Fitting a nanobody to a DUF4136 domain-containing protein

The site on this DUF4136 domain-containing protein posed a problem of mixed chemistry. A loop with exposed backbone groups lay beside strands carrying both hydrophobic and charged side chains, so a nanobody had to cover nonpolar surface while compensating the polar groups it took out of water.

The target sequence was: MKTLLCALLLTATLGCQSGSARVEQLFGGPQTMAALRAPDSTLAWRTSAKFAVKEGTETKGKLADYVILNGPVPVKESISTAIAGLLKKDIYEWNMAKGCEPIPGVAIEYTKGGDKLLIFFCFECDILLTYLNSKRVGGEDFDRIHRALAIEVKKIFTNDPAIQKL

The starting nanobody was: EVQLVESGGGVVQPGGSLRLSCAASGSIFSLAAMAWYRQAPGKQRELVALINFNGRTKSADSVKGRFTISRVNAKDTVYLQMNSLRPEDTALYYCYMFILRGGGFSDYWGQGTLVTVSS

This is the structural model for those sequences.
């Protein structure tokens, strides 16, 4: 009986996580996943990193660690649901390291109750960064959903030449 | 533990050239984005150039055409070739490393190497 408990404790200490648990942690925990699954509202912005803004470009303030180029734009429920459907699946390459300094061109905010889940997308390198109430809580690749995500983002920013070229 | 060690700074006349080097330890260099930042006295630190893991580069407008960032992954080393140097390029130059991994990120800074451009 004692040897069986020790074997179970040893397997538990290996630190193995399910893919769905890692997705929840990426978005700030199970409570914030509710904002992704069933938001009260969804907003989108065009953004950039401060260092990447060309001289003379007027920015419209900041969104967490990044600058606003345009927005917010309300996101239709069908588009919001499609994007959330892509993000909530275990599509991430958790063991991949990716060295790309983020210049996110798009931010999407899922709001539920008092919680704001803000996600920045950098399509140059296929990385996303996640913020809960303006505090960064995660980041991962989105290589496997680049094309599907770009299709939905093009529906939000229909008159943006840079977005339409994704 | 990652350590970044810069070298190649010095005193040079306007119009001259320097090549900065940054050697990385810790075995993650080929996976990382590398950059050079600079800070002149009384000014905020600013990006000079960056190179991503896949070799793509970006440079500040003020150095475009004069400075070239490059990397040699076999040597765990990033370089900044600085041509047509001007007095306003005088600054402490910092090596920077960024990597996204395991749902999070890490960044690392070198201690800096001084570049002085004076007649």
């Amino acid at each position: 009986m004692k040897t069986l408990l020790c074997a179970l404790l040893l397997t538990a200490t290996l630190g193995c996580q399910s893919g769905s648990a890692r997705v929840e942690q990426l978005f700030g925990g199970p409570q914030t996943m509710a904002a992704l699954r069933a938001p009260d509202s969804t907003l989108a912005w065009r953004t950039s990193a401060k260092f990447a803004v060309k001289e003379g470009t007027e920015t419209k303030g900041k969104l967490a660690d990044y600058v606003i180029l345009n927005g917010p734009v309300p996101v239709k429920e069908s588009i919001s649901t499609a994007i959330a459907g892509l993000l909530k699946k275990d599509i991430y390459e958790w063991n991949m390291a990716k060295g790309c300094e983020p210049i996110p061109g798009v931010a999407i905010e899922y709001t539920k109750g008092g919680d704001k889940l803000l996600i920045f997308f950098c399509f140059e390198c296929d990385i996303l960064l996640t913020y809960l109430n303006s505090k960064r809580v995660g980041g991962e690749d989105f290589d496997r959903i680049h094309r599907a995500l770009a299709i939905e983002v093009k529906k939000i920013f229909t008159n943006d030449p840079a977005i339409q070229k994704l | 533990e990652v350590q970044l060690v810069e070298s190649g700074g010095g005193v040079v006349q306007p119009g001259g050239s320097l090549r900065l080097s940054c050697a990385a330890s810790g075995s993650i260099f080929s996976l990382a984005a590398m950059a050079w930042y600079r800070q002149a006295p009384g000014k905020q630190r600013e990006l000079v150039a960056l190179i991503n893991f896949n070799g793509r580069t970006k440079s500040a407008d003020s150095v475009k055409g004069r400075f070239t960032i490059s990397r040699v992954n076999a040597k765990d080393t990033v370089y900044l070739q600085m041509n047509s140097l001007r007095p306003e390029d005088t600054a402490l130059y910092y090596c920077y490393m960024f990597i996204l991994r395991g749902g999070g990120f890490s960044d690392y800074w070198g201690q800096g190497t001084l570049v002085t451009v004076s007649s």

Every structure here was computed, and every binding outcome was a prediction drawn from those models, not a measurement. Residues were numbered sequentially along each chain, without an antibody numbering scheme. Each nanobody mutant was made from, and compared with, the parent sequence, meaning the best design up to that point.

The first mutant changed F to G at position 105, removing a CDR3 ring that rested against target R136. The predicted stability of the complex was about the same, and the parent sequence stayed. Glycine hardly reached R136, suggesting that this contact contributed little in the starting design.

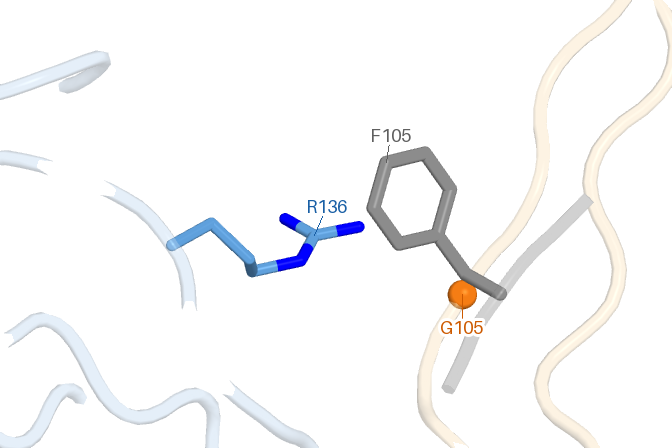
F to G at position 105 beside target R136, with the old side chain gray, the new residue orange and the target blue. Throughout, dashed lines are the polar contacts of just the one model drawn; the text follows the consensus of the predictions, so the two can differ.

In CDR1, L to S at position 31 replaced a residue that touched target A97 and shared a backbone hydrogen bond with target G99. The mutation was predicted to stabilize the complex and was carried forward. Serine kept both contacts, while CDR3 gained contacts with target L129, G138 and E140 and lost one with target E101. The smaller residue may have let the loops settle differently.

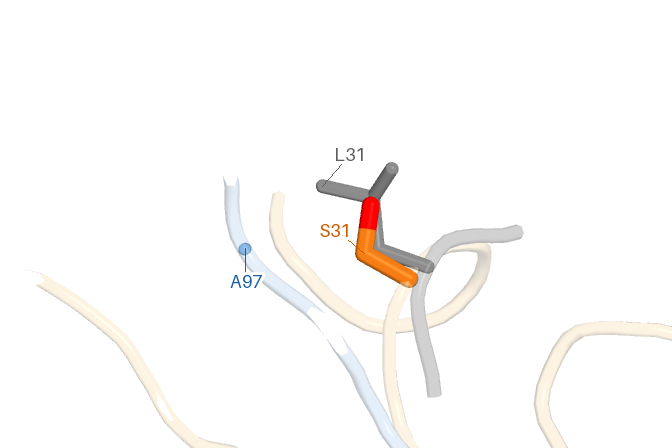
L to S at position 31, with target A97.

Next came N to H at position 52, where the CDR2 asparagine lay against target C100 and hydrogen-bonded to the backbone of target E101. This was predicted to destabilize the complex and was dropped. Histidine touched both residues but lost the hydrogen bond, probably because its ring could not reproduce the amide's geometry.

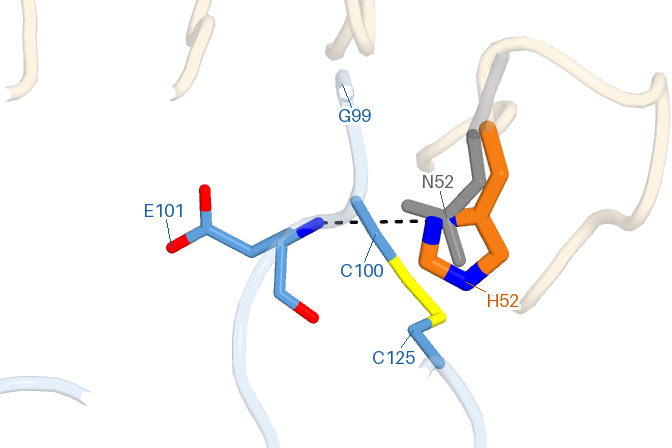
N to H at position 52, with target G99, C100, E101 and C125.

One mutant combined L to D at position 50 with F to L at position 105. The CDR2 leucine had contacted target F51 and E101, and the phenylalanine target R136, V137 and G138. Strong destabilization was predicted, and neither mutation was kept. D50 only grazed its former partners, and L105 retained just R136. Since position 105 had tolerated glycine, the likelier cause was placing a carboxylate beside an aromatic ring and another acid.

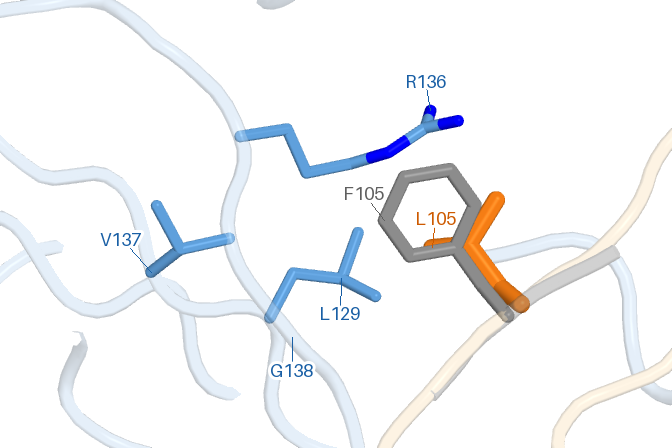
F to L at position 105, with target L129, R136, V137 and G138.

F to L at position 53 came with F to V at position 98. In CDR2, F53 had touched target K98 and G99, while F98 in CDR3 had covered target C100 and P102. The pair was predicted to destabilize the complex greatly and was discarded. L53 preserved its contacts, but V98 touched target E101 instead, and binder N52 lost its hydrogen bond. Short, branched valine may have supported the target loop poorly.

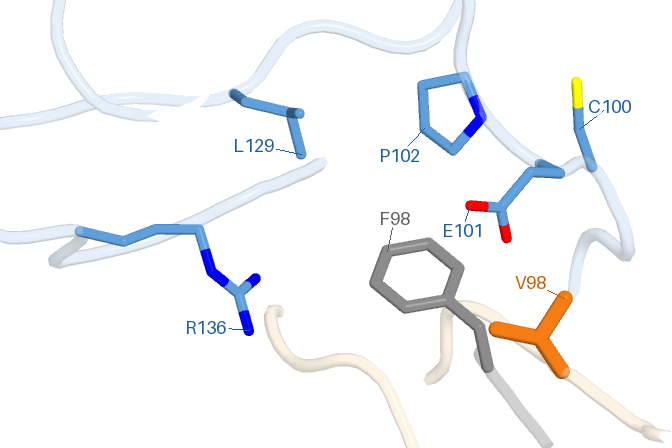
F to V at position 98, with target C100, E101 and P102.

Another mutant carried F to A at position 98 and R to A at position 101, trimming the ring over target C100 and P102 and an arginine beside target A97. It was predicted to destabilize the complex, so the parent sequence stood. A101 still touched A97, whereas A98 scarcely met the target, which pointed to lost packing at position 98 as the more plausible cost.

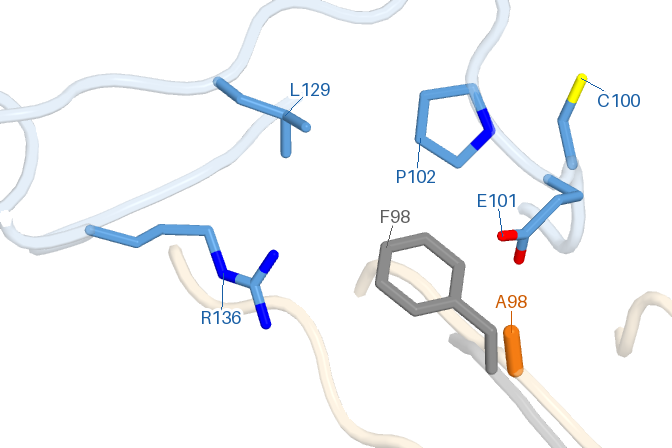
F to A at position 98, with target C100, E101 and P102.

F to S at position 53 and R to L at position 101 replaced the ring against target K98 and G99 and the arginine against target A97. Predicted stability was essentially unchanged, and neither was adopted. S53 gave up K98 but added a hydrogen bond to the G99 backbone, and L101 still met A97. Neither original side chain appeared essential.

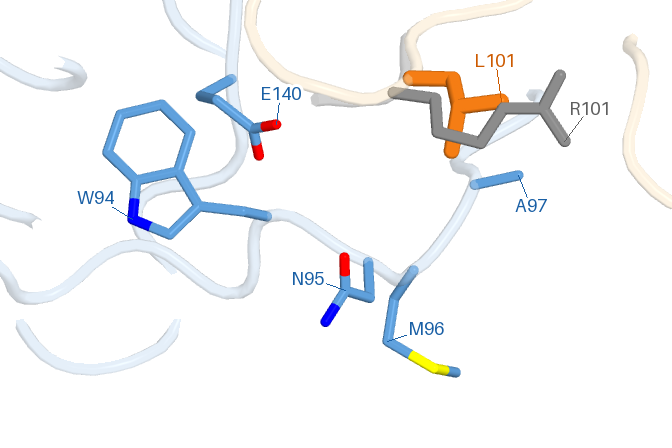
R to L at position 101, with target W94, A97 and E140.

F to W at position 53, again beside target K98 and G99, was paired with L to S at position 100. That CDR3 leucine had nestled among target I127, L129, G139 and E140, with a backbone hydrogen bond to target K98. The mutant was predicted to destabilize the complex severely and was set aside. W53 kept its contacts and added target C100, but S100 retained only the backbone bond. Vacating the leucine's hydrophobic seat probably did most of the damage.

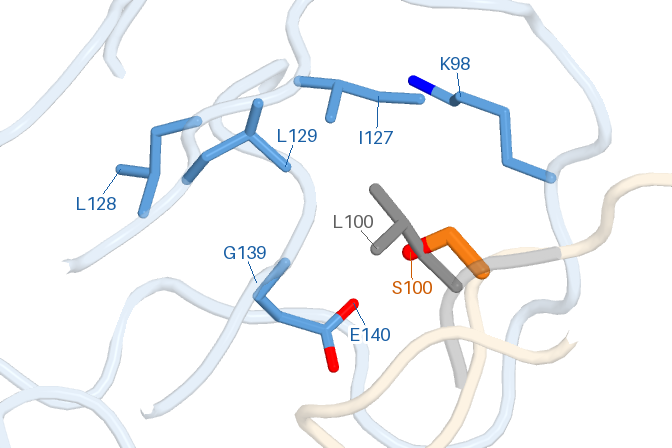
L to S at position 100, with target K98, I127, L129, G139 and E140.

L to N at position 100 and F to G at position 105 altered two residues lying on the target strands, one around I127 and L129 and the other along R136 to G138. A large destabilization was predicted, and the parent sequence remained. The nanobody could not be placed reliably, leaving no contacts to interpret, although the result fitted a need for nonpolar bulk at position 100.

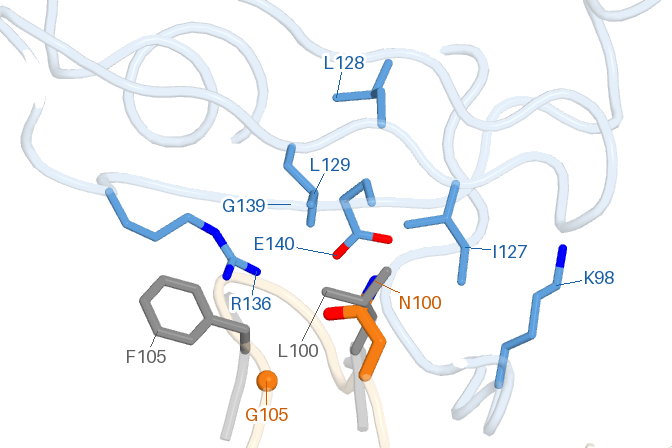
L to N at position 100 and F to G at position 105, with target I127, L129 and R136.

Within CDR2, F to D at position 53 accompanied K to Y at position 58. The ring had leaned on target K98 and G99, while the lysine had touched target F51 and I103 and formed a salt bridge with target E124. Together they were predicted to stabilize the complex, and both entered the parent sequence. D53 added a hydrogen bond to the G99 backbone, and Y58 made no persistent contact. That bond may have helped, but serine had also made it without a net gain, so the contacts did not fully explain the result.

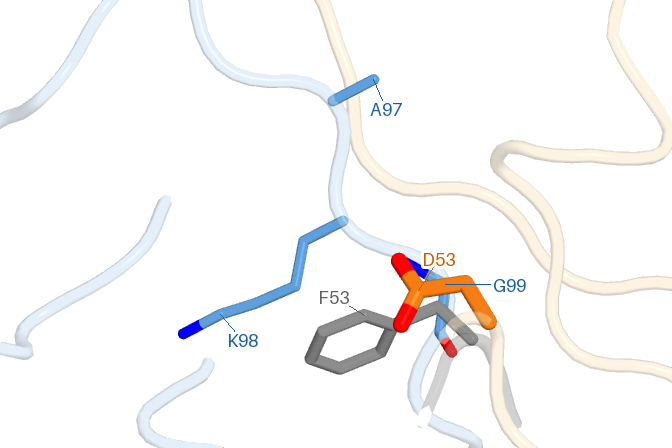
F to D at position 53, with target A97, K98 and G99.

F to Y at position 98 added a hydroxyl to the ring over target C100 and P102. The change was predicted to destabilize the complex and was not kept. Tyrosine held both contacts and reached target E101, but binder A33 lost its contact with target C100. The hydroxyl may have crowded this space or been costly to bury.

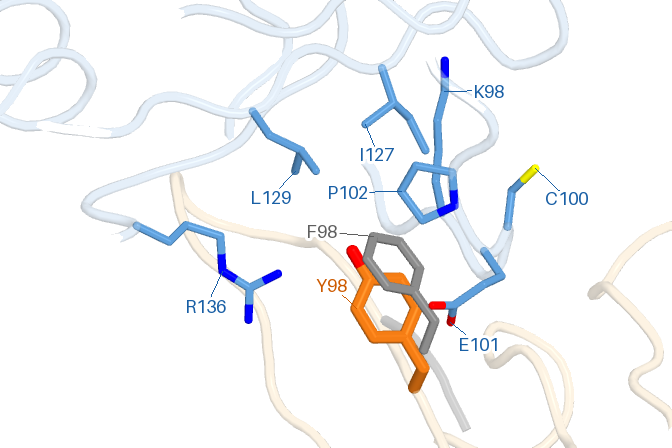
F to Y at position 98, with target C100, E101 and P102.

N to G at position 52 and L to N at position 100 replaced the amide bonded to target E101 and the leucine against target K98, I127, G139 and E140. This mutant was predicted to destabilize the complex sharply and was rejected. No dependable binding arrangement emerged. Earlier results suggested that both positions mattered, but their shares could not be separated.

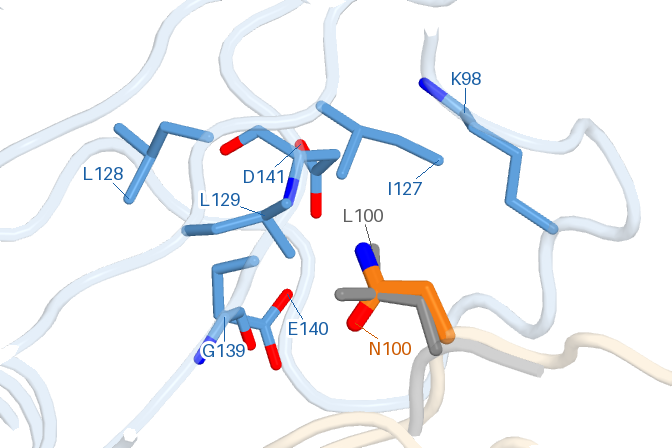
L to N at position 100, with target K98, I127, G139 and E140.

D to E at position 53 lengthened the acid bonded to target G99, while G to M at position 102 added a side chain where CDR3 only brushed target W94 and E140. The prediction was a destabilized complex, so the parent sequence held. Contacts were unchanged and offered no explanation, though losing glycine's backbone freedom could have strained the loop.

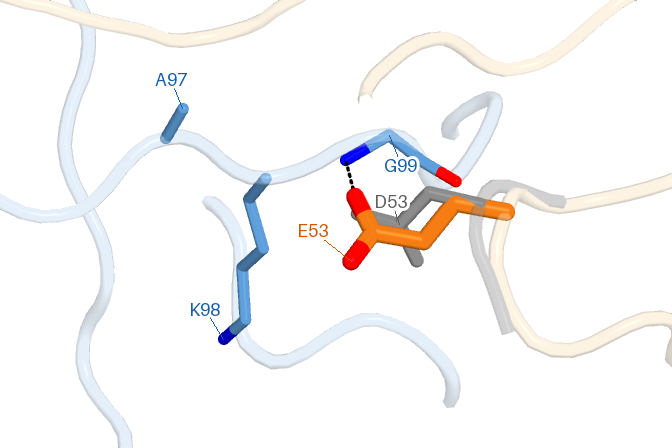
D to E at position 53, with target A97, K98 and G99.

S to R at position 30, a CDR1 site with no lasting target contact, was combined with D to F at position 53, beside target G99. These mutations were predicted to destabilize the complex and were dropped. R30 found no steady partner, and F53 regained target K98 but gave up the extra hydrogen bond to G99, a possible source of the loss.

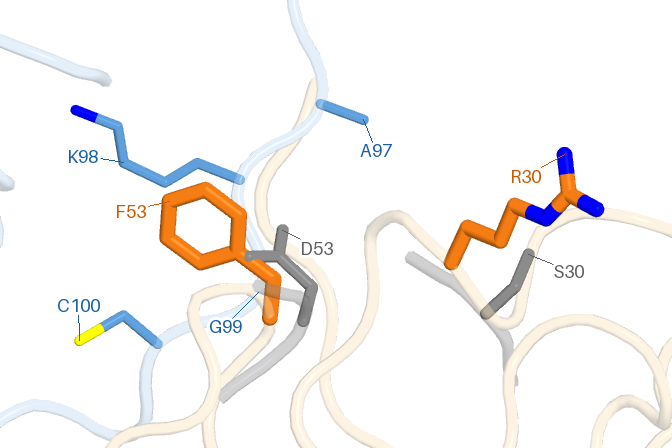
D to F at position 53 and S to R at position 30, with target A97 to C100.

D to F at position 53 was also tried with D to Y at position 107. The first aspartate had bonded to target G99, and the second, in CDR3, had formed salt bridges with target K50 and R136. The complex was predicted to be destabilized, and neither mutation was retained. F53 again lacked the extra bond, and Y107 lost both bridges and only skimmed R136. Either loss could have contributed.

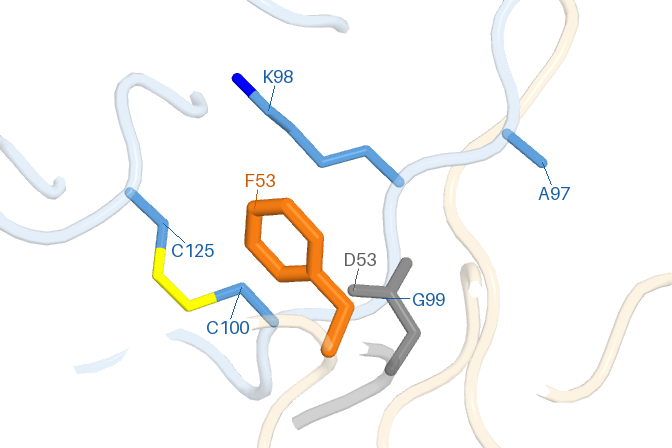
D to F at position 53, with target K98, G99 and C100.

F to M at position 98 joined D to Y at position 107, replacing the ring on target C100 and P102 and the acid paired with target K50 and R136. This combination was predicted to stabilize the complex and became the parent sequence. M98 lay against target C100 and E101, and Y107 hydrogen-bonded to R136. Binder Y96 and G102 also gained hydrogen bonds to target E101 and E140, respectively. Flexible methionine may have filled the space while letting its neighbors adjust, though neither mutation was tested alone.

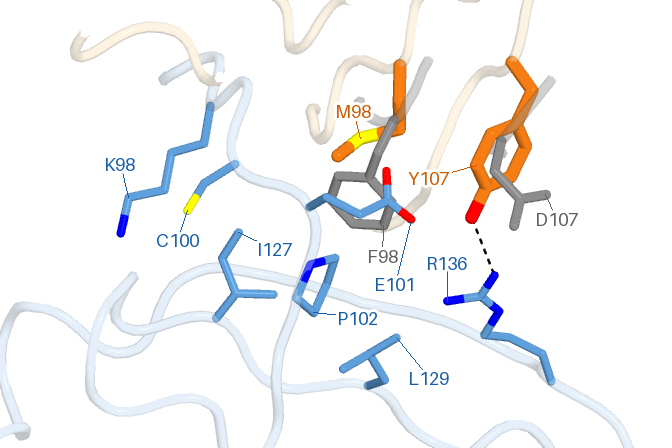
F to M at position 98 and D to Y at position 107, with target C100, E101, P102 and R136.

S to T at position 31 came with F to R at position 105. The serine had contacted target A97 and G99, and the ring by now spanned target P102, I127, L129, R136 and G139. The mutant was predicted to destabilize the complex and was not adopted. T31 kept its backbone bond but lost A97, while R105 exchanged all that packing for a salt bridge to target E101. The ring, dispensable at the start, may have become more useful, or arginine may have been unwelcome near target R136.

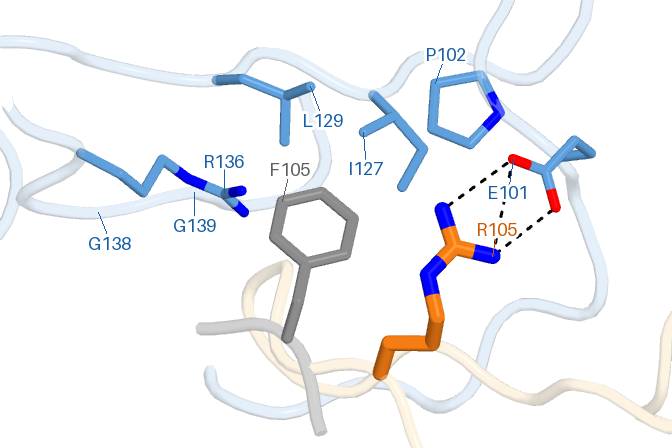
F to R at position 105, with target E101, P102, I127, L129 and R136.

The best design therefore carried L to S at position 31, F to D at position 53, K to Y at position 58, F to M at position 98 and D to Y at position 107. Together these were predicted to stabilize the complex greatly relative to the start, with a confidently modeled interface.

Its sequence was: EVQLVESGGGVVQPGGSLRLSCAASGSIFSSAAMAWYRQAPGKQRELVALINDNGRTYSADSVKGRFTISRVNAKDTVYLQMNSLRPEDTALYYCYMMILRGGGFSYYWGQGTLVTVSS

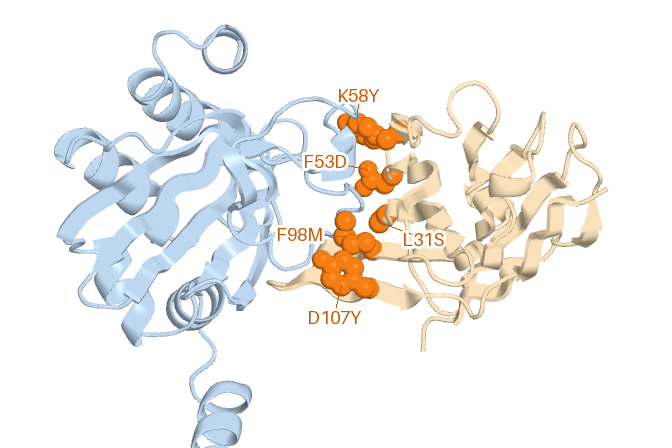
The final complex, with the target pale blue, the nanobody pale orange and the mutated side chains as orange spheres.

Overall, the predictions favored a binder that hydrogen-bonded to the target backbone at K98, G99, E101 and G139 and backed those bonds with nonpolar packing. On the nanobody, that meant leucine at position 100 against target I127, leucine at position 50 against target F51, and asparagine at position 52. Position 98 did best with a sizable nonpolar side chain, methionine or phenylalanine, and position 31 preferred serine to leucine. Aspartate at position 53 and tyrosines at positions 58 and 107 were favored only in combinations, with Y58 resting on target F51 and I103 in the final model.

The predictions argued directly against histidine at position 52 and tyrosine at position 98. On the less certain evidence of paired mutations, they also disfavored polar residues at position 100, an acid at position 50, small side chains at position 98 and arginine at position 105.